# Substitutions in a minibinder against a Planctomycetia methyltransferase domain protein

The starting design was a 93-residue minibinder that laid two helices against its target, a methylated-DNA-[protein]-cysteine S-methyltransferase DNA binding domain-containing protein from Planctomycetia.

Target sequence, possibly a single domain: MTSTRAQGVAEVLWELKRASKIGTYTTIARRAGFSAGSKGRAMLTCMKTVRREWPHLQWWRAVSDDGKVDRASDHATLLVEGGYEVVDDEADEEKSIVTDFEEQVMNWEEEEEEEEEEEAEAAAKKS

Starting design: MPEEDREELERLERIDARMRSELWRKYQKEEERLDEELRRLGVSPRERERLAFSFFRGYFALVREVLAPVRRRIERVRERARRRSGLSPSRRR

The predicted pose of the binder on its target:
């Protein structure tokens, strides 16, 4: 029914919603335990399943690694409705790009470092 | 695909979609209520996140269980339709 990859991605989308962030295909797939593949193909395949099985999750928080979406697409519309600024890509008339993309992307490495530091401090105090 | 099978699949898929929408709406309301209560009780942000994630995983499990009968019926109808299509061709040749 629902693949392990699709469930993992759905859980990552939940994390992104709670953080009010977006994620790249590469980092979302890595967080969910797999490789997005060449040009994100494995992630794109997984997203078809996620959108079909879990249509009410905010799938639109997953974007390609370059921050671009098809111009005038449902994806672009949902990003704007979600509070993100999306503008026409000057280099590709078929694409739009998320403004300030790097600032909008979730950084799980910073979250993990903070958690490790808190755990180390807690352990030191307890000893 | 036989027309009767296609019509049954469309009906079953509409039921599945309606049930998913209702479960999602209920989950959203209960998640909001949970967050409000945890904040009122002074639960730390870290603990609120852990509890919210557990609640989300429970919603995943609930949807799977509630929709299982409809999805099993969908699977049976698809399998029947494949057999009917495979058994329909005229004997050649």
């Amino acid at each position: 029914m629902t693949s392990t990859r699709a469930q993992g991605v759905a859980e990552v989308l939940w994390e992104l919603k709670r953080a009010s962030k977006i994620g790249t295909y590469t980092t979302i797939a890595r967080r969910a335990g797999f490789s997005a593949g060449s040009k994100g193909r494995a992630m794109l395949t997984c997203m078809k399943t996620v959108r079909r099985e879990w249509p009410h999750l905010q799938w639109w928080r997953a974007v390609s690694d370059d921050g671009k979406v098809d111009r005038a697409s449902d994806h672009a519309t949902l990003l704007v409705e979600g509070g993100y600024e999306v503008v026409d890509d000057e280099a590709d008339e078929e694409k739009s790009i998320v403004t300030d993309f790097e600032e909008q992307v979730m950084n799980w490495e910073e979250e993990e470092e903070e958690e490790e530091e808190e755990e180390a401090e807690a352990a030191a105090k307890k000893s | 695909m036989p027309e009767e099978d296609r019509e049954e699949l469309e009906r079953l898929e509409r039921i599945d979609a309606r049930m998913r929408s209702e479960l999602w709406r209920k989950y959203q309301k209960e998640e909001e209520r949970l967050d409000e209560e945890l904040r009122r009780l002074g639960v730390s942000p870290r603990e609120r996140e852990r509890l919210a994630f557990s609640f989300f995983r429970g919603y995943f499990a609930l949807v799977r269980e509630v929709l299982a009968p409809v999805r099993r019926r969908i699977e049976r109808v698809r399998e029947r339709a494949r057999r009917r299509s495979g058994l329909s061709p005229s004997r050649r040749r």

Binder helix 1 lay along the target's P55, H56 and L57 loop and reached W14 and R18. Helix 2 covered the target's helical face from Q7 to R18, along with loop residue W54, and made salt bridges at either end. All structures and changes in binding described here were computed, and none was measured.

## Round 1: F60K

F60, on binder helix 2, rested against target Q7, A10 and W54. With lysine there, the design scored far below the parent, the best design so far, and was dropped. The model could not place it reliably, probably because a charge suited the nonpolar surface of A10 and W54 poorly.

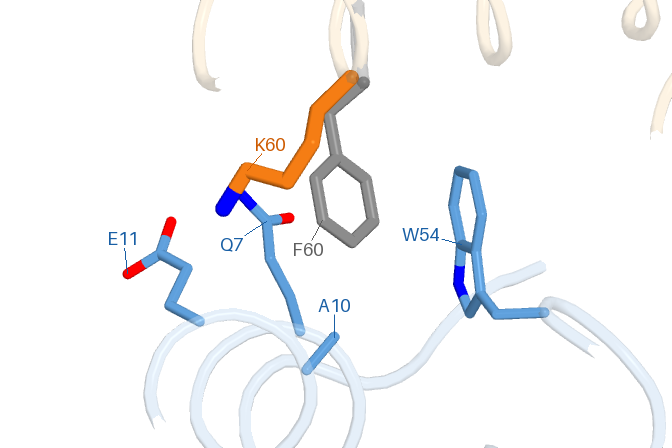
F60K laid onto the parent's pose, with the old side chain gray, the new one orange, and target Q7, A10, E11 and W54 blue. The close-ups each come from a single predicted structure, whose polar contacts are dashed; only those that persist from model to model count as bonds in the text.

## Round 2: Y27L

Leucine replaced Y27 of helix 1, which hydrogen-bonded to target W14. Predicted affinity fell sharply, and the parent stayed. No dependable complex emerged, so it was unclear whether the loss of the ring or of the hydroxyl mattered more.

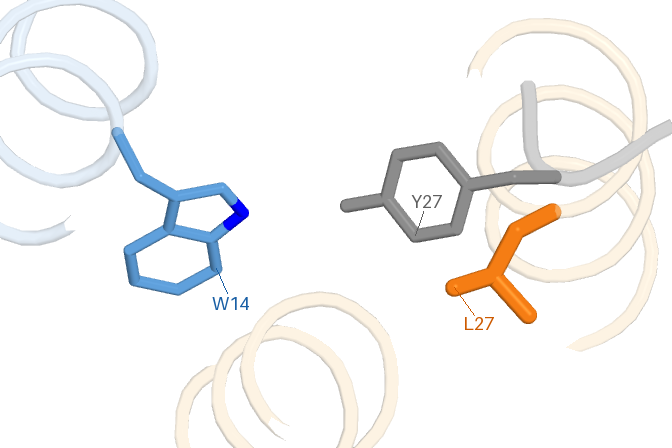
Y27L laid onto the parent's pose beside target W14.

## Round 3: W24F

W24, lying against target H56 and L57 from helix 1, became phenylalanine. The variant was far less likely to bind, by the model, and was set aside. Its position on the target was uncertain, leaving no contacts to explain the result. Losing the ring's polar NH may have contributed.

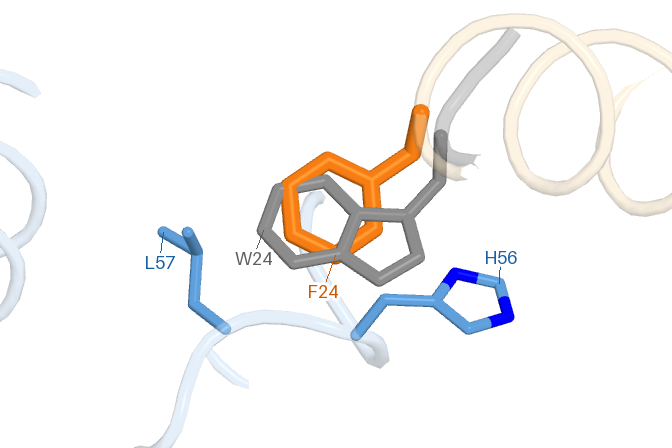
W24F laid onto the parent's pose beside target H56 and L57.

## Round 4: R20N

R20 on helix 1 touched target P55 and was changed to asparagine. Predicted affinity rose greatly, and R20N became the parent.

N20 kept the P55 contact and hydrogen-bonded to the backbone of target E53. Binder R71 also bonded to that backbone, while binder F60 gained contact with target A6 and a backbone hydrogen bond to target W54. The shorter, neutral side chain probably let the binder settle closer to the loop. Binder E49 stopped leaning on target R18, and binder Y27 lost its bond to target W14, suggesting that this bond was dispensable.

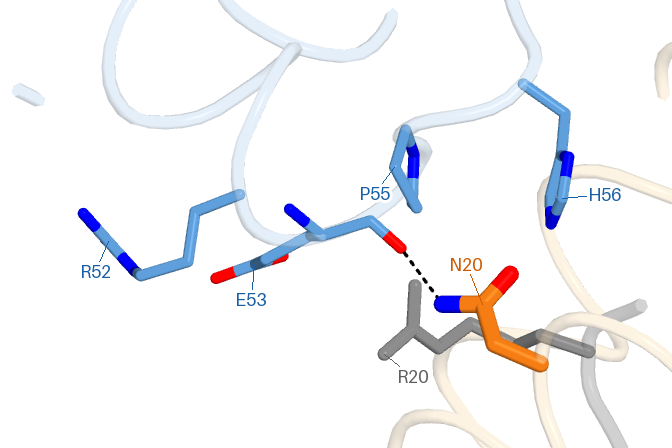
R20N with target R52, E53, P55 and H56.

## Round 5: R64Y

Tyrosine replaced R64 of helix 2, which now touched target S3 and W54, bonded to the S3 backbone and formed a salt bridge with E53. The design scored far below the parent and was not kept. Y64 hydrogen-bonded to E53 and still met W54, but binder F60 lost its contact with target A6 and its bond to W54. The rigid ring may have disturbed the neighboring fit.

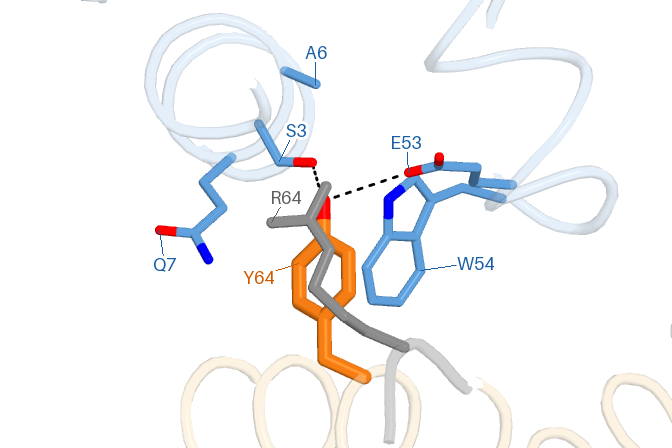
R64Y with target S3, A6, Q7, E53 and W54.

## Round 6: V63N

V63 on helix 2, in contact with target W54, became asparagine. Predicted affinity held about level, and the parent stood. N63 hydrogen-bonded to W54, as did binder R64 to target Q7. Binder N20, Y59 and F60 lost contact with target P55, W54 and A6, respectively, so polar gains may have offset lost packing.

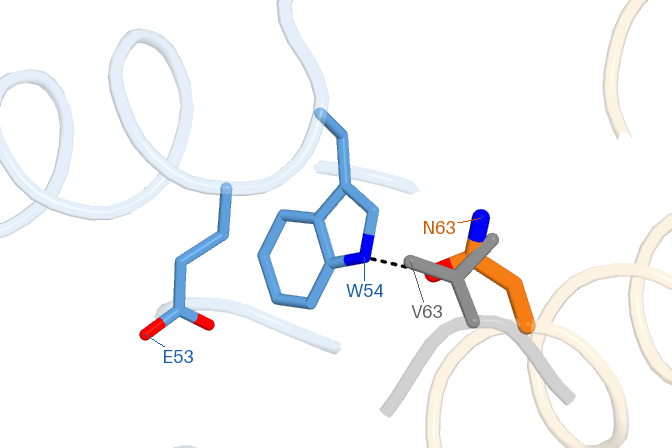
V63N beside target E53 and W54.

## Round 7: A52Y

A52 of helix 2 sat against target W14 and was exchanged for tyrosine. By the model, binding became much less likely, so alanine stayed. Y52 reached target W14 and R18, and binder R46 and F53 picked up target E115 and E15, respectively. However, binder F56 came away from target A10, E11 and L57. The large ring seemed to shift the helix, trading central contacts for peripheral ones.

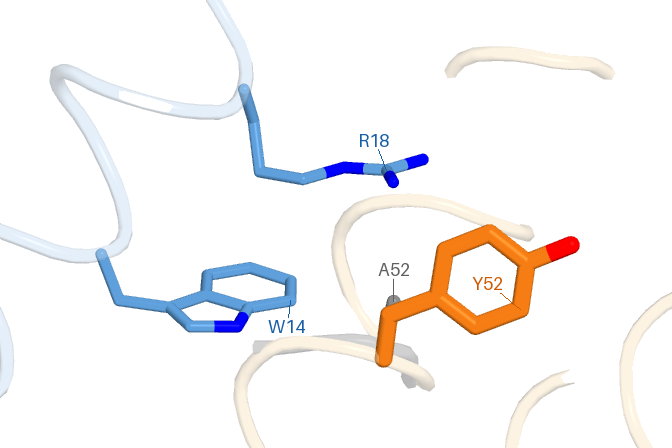
A52Y near target W14 and R18, with the parent laid onto the new pose.

## Round 8: F60L

Leucine replaced F60 on helix 2, which touched target A6, Q7, A10 and W54. This design scored above the parent, and R20N/F60L was carried forward.

L60 retained A10, W54 and the backbone hydrogen bond to W54. Binder F56 lost contact with target E11, binder Y59 left target W54, and binder R71 gave up its salt bridge to target E53. These losses did not explain the gain, though a smaller hydrophobic side chain may have fitted more easily between A10 and W54.

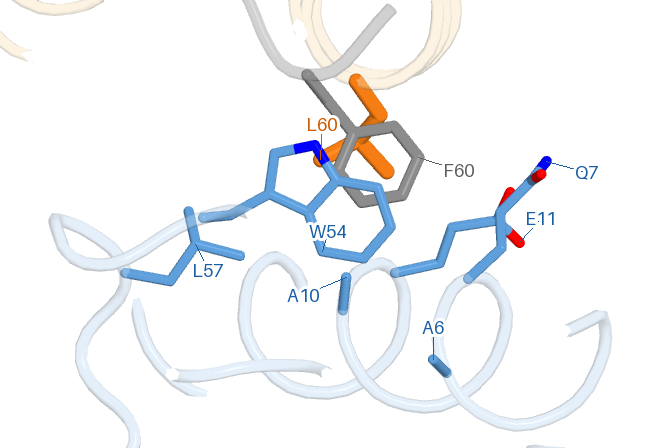
F60L among target A6, Q7, A10, E11, W54 and L57.

## Round 9: E49W

E49 on helix 2, which touched target W14 and paired with R18, became tryptophan. The variant scored about even with the parent and was not adopted. W49 spread over target W14, E15 and R18, and that surface perhaps compensated for the missing salt bridge.

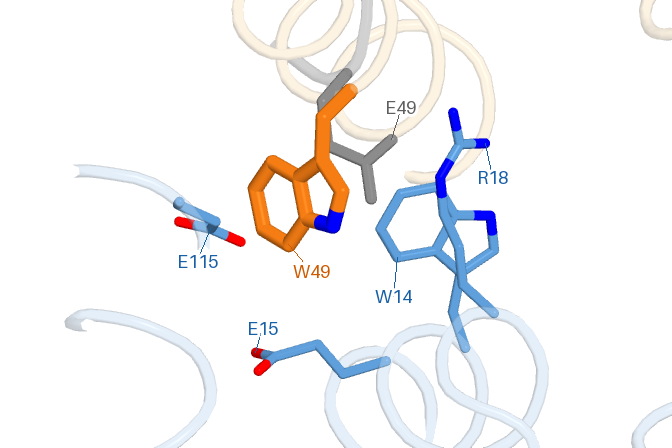
E49W with target W14, E15, R18 and E115.

## Round 10: W24H

Histidine took the place of W24, the helix 1 residue against target H56 and L57. Predicted affinity hardly moved, and tryptophan was retained. H24 touched only H56, and binder A52 lost contact with target W14. Histidine shares a ring NH with tryptophan, which might explain why it fared differently from phenylalanine, but those substitutions were made in different parents.

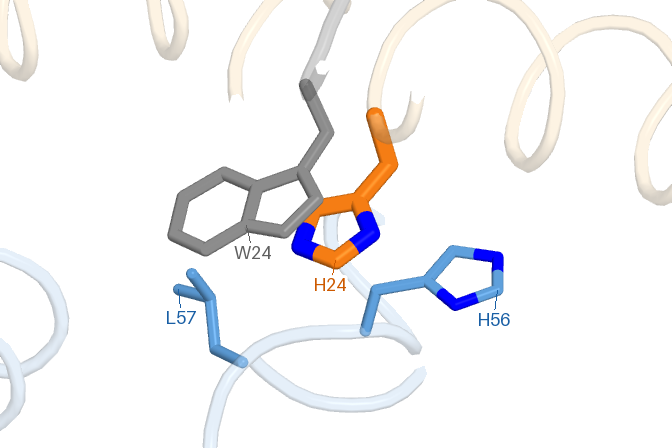
W24H beside target H56 and L57.

## Round 11: R57Y

R57 of helix 2 formed a salt bridge with target E11 and was changed to tyrosine. The model found binding about as likely as before, leaving the parent in place. Y57 lay against E11 and hydrogen-bonded to target Q7, apparently a fair exchange for the charge pair.

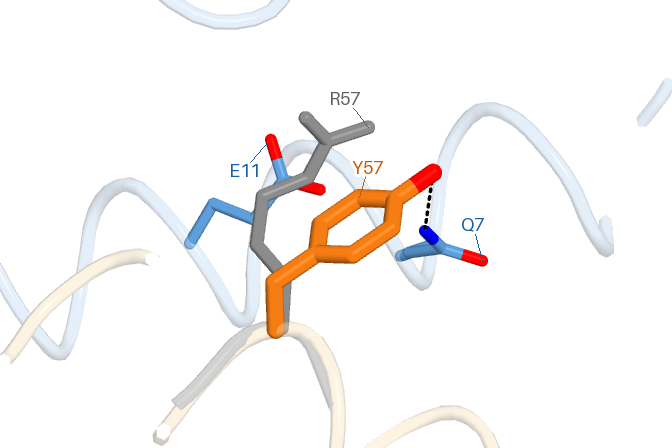
R57Y with target Q7 and E11.

## Round 12: R64V

Valine replaced R64 on helix 2, which in this parent touched target T2 and W54, bonded to the S3 backbone and paired with E53. The two designs scored alike, and arginine stayed. V64 kept T2 and W54, while binder R71 regained its salt bridge to E53, possibly covering for the lost one.

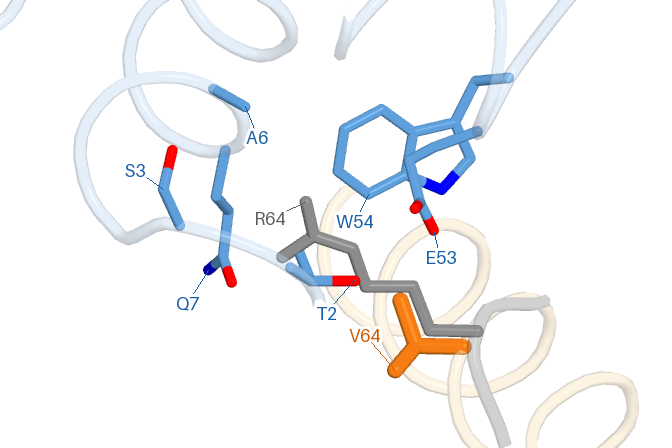
R64V among target T2, S3, A6, Q7, E53 and W54.

## Round 13: S21R

S21 on helix 1, hydrogen-bonded to target H56, became arginine. Predicted affinity was essentially unchanged, so the substitution was left behind. Both R21 and binder N20 now rested on H56, which may have made up for the bond.

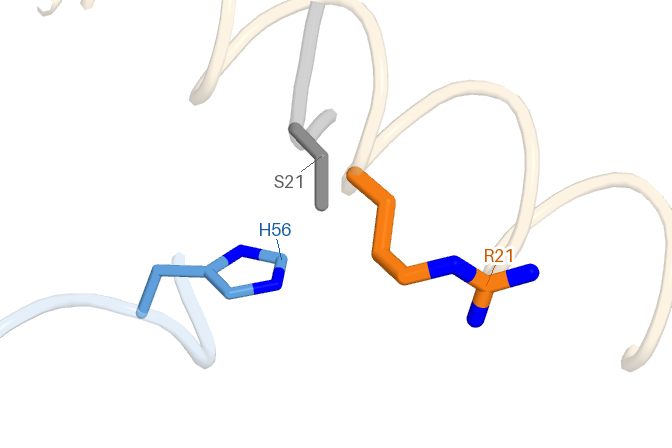
S21R beside target H56.

## Round 14: R46V

R46, near the start of helix 2, made a salt bridge with target E119. With valine in its place, the design scored level with the parent, which was kept. V46 had no lasting contact with the target, suggesting that this outlying charge pair contributed little.

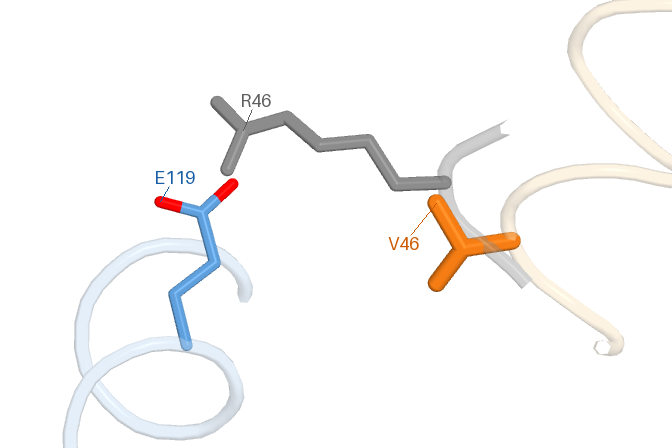
R46V near target E119.

## Round 15: R64K

Lysine was substituted for R64, the helix 2 partner of target T2, S3, E53 and W54. Binding was about equally likely, by the model, and the parent remained. K64 touched only W54. As with valine, the result implied that arginine's polar contacts were optional in this parent.

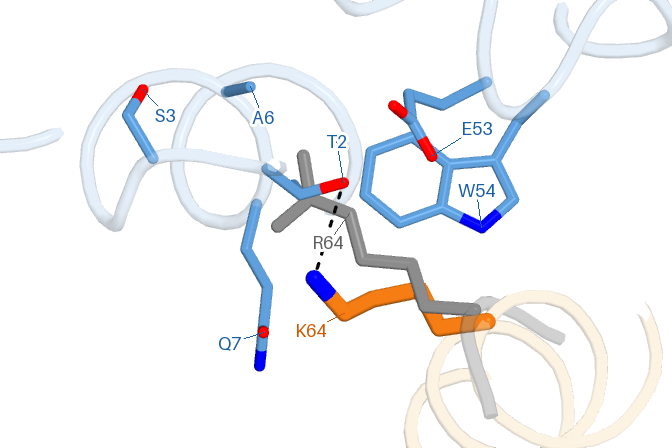
R64K among target T2, S3, A6, Q7, E53 and W54.

## Round 16: A52L

A52, facing target W14 from helix 2, became leucine. Predicted affinity stayed about the same, and alanine was carried on. L52 kept the W14 contact, and binder R71 formed a salt bridge with target E53. Binder F56 held its contacts, so the site apparently accommodated leucine more readily than tyrosine.

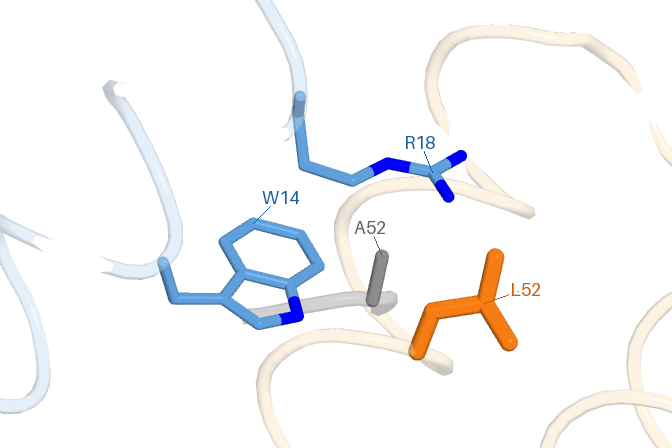
A52L beside target W14 and R18.

## Round 17: F53W

Tryptophan replaced F53 of helix 2, which lay across target E11 and W14. The variant scored on a par with the parent and did not replace it. W53 kept W14 but left E11, while binder E49 settled against target R18, changes that may have balanced out.

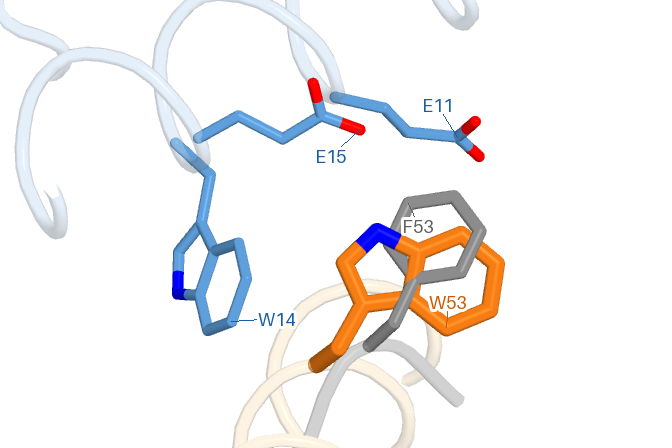
F53W with target E11, W14 and E15.

## The final design

The best design was R20N/F60L, which scored far above the start and had a confidently predicted interface.

Final sequence: MPEEDREELERLERIDARMNSELWRKYQKEEERLDEELRRLGVSPRERERLAFSFFRGYLALVREVLAPVRRRIERVRERARRRSGLSPSRRR

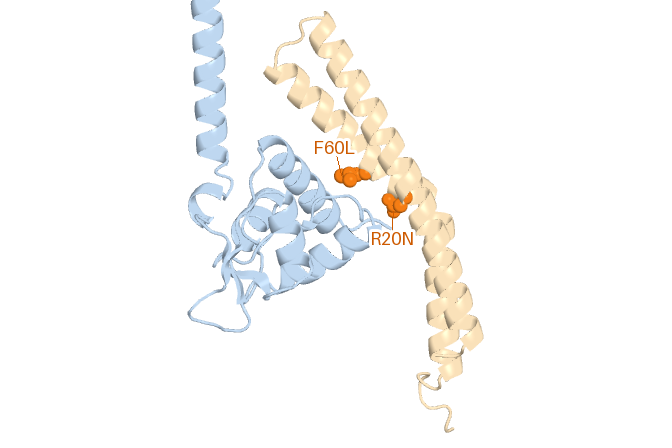
The final complex, with the target pale blue, the binder pale orange and the R20N/F60L side chains as orange spheres.

## What this target wants from a binder

The predictions favored a hydrophobic face on helix 2, with binder A52, F53, F56 and L60 covering target A10, W14, W54 and L57. At binder position 60, leucine did better than phenylalanine, and lysine did far worse. On helix 1, the short, neutral asparagine was strongly preferred to arginine at position 20, beside target P55. Tyrosine at 27 and tryptophan or histidine at 24 were the safer choices, although leucine at 27 and phenylalanine at 24 were tested only in the starting design.

The model was more permissive about the surrounding charges. Salt bridges from binder positions 46, 49, 57 and 64 could each be given up singly with little predicted change, and positions 21, 53 and 63 each tolerated the alternative tried. Besides a positive charge at 60, the predictions argued against tyrosine at 52 or 64, where the new ring made contacts of its own while binder F56 or F60 lost some at the center of the interface.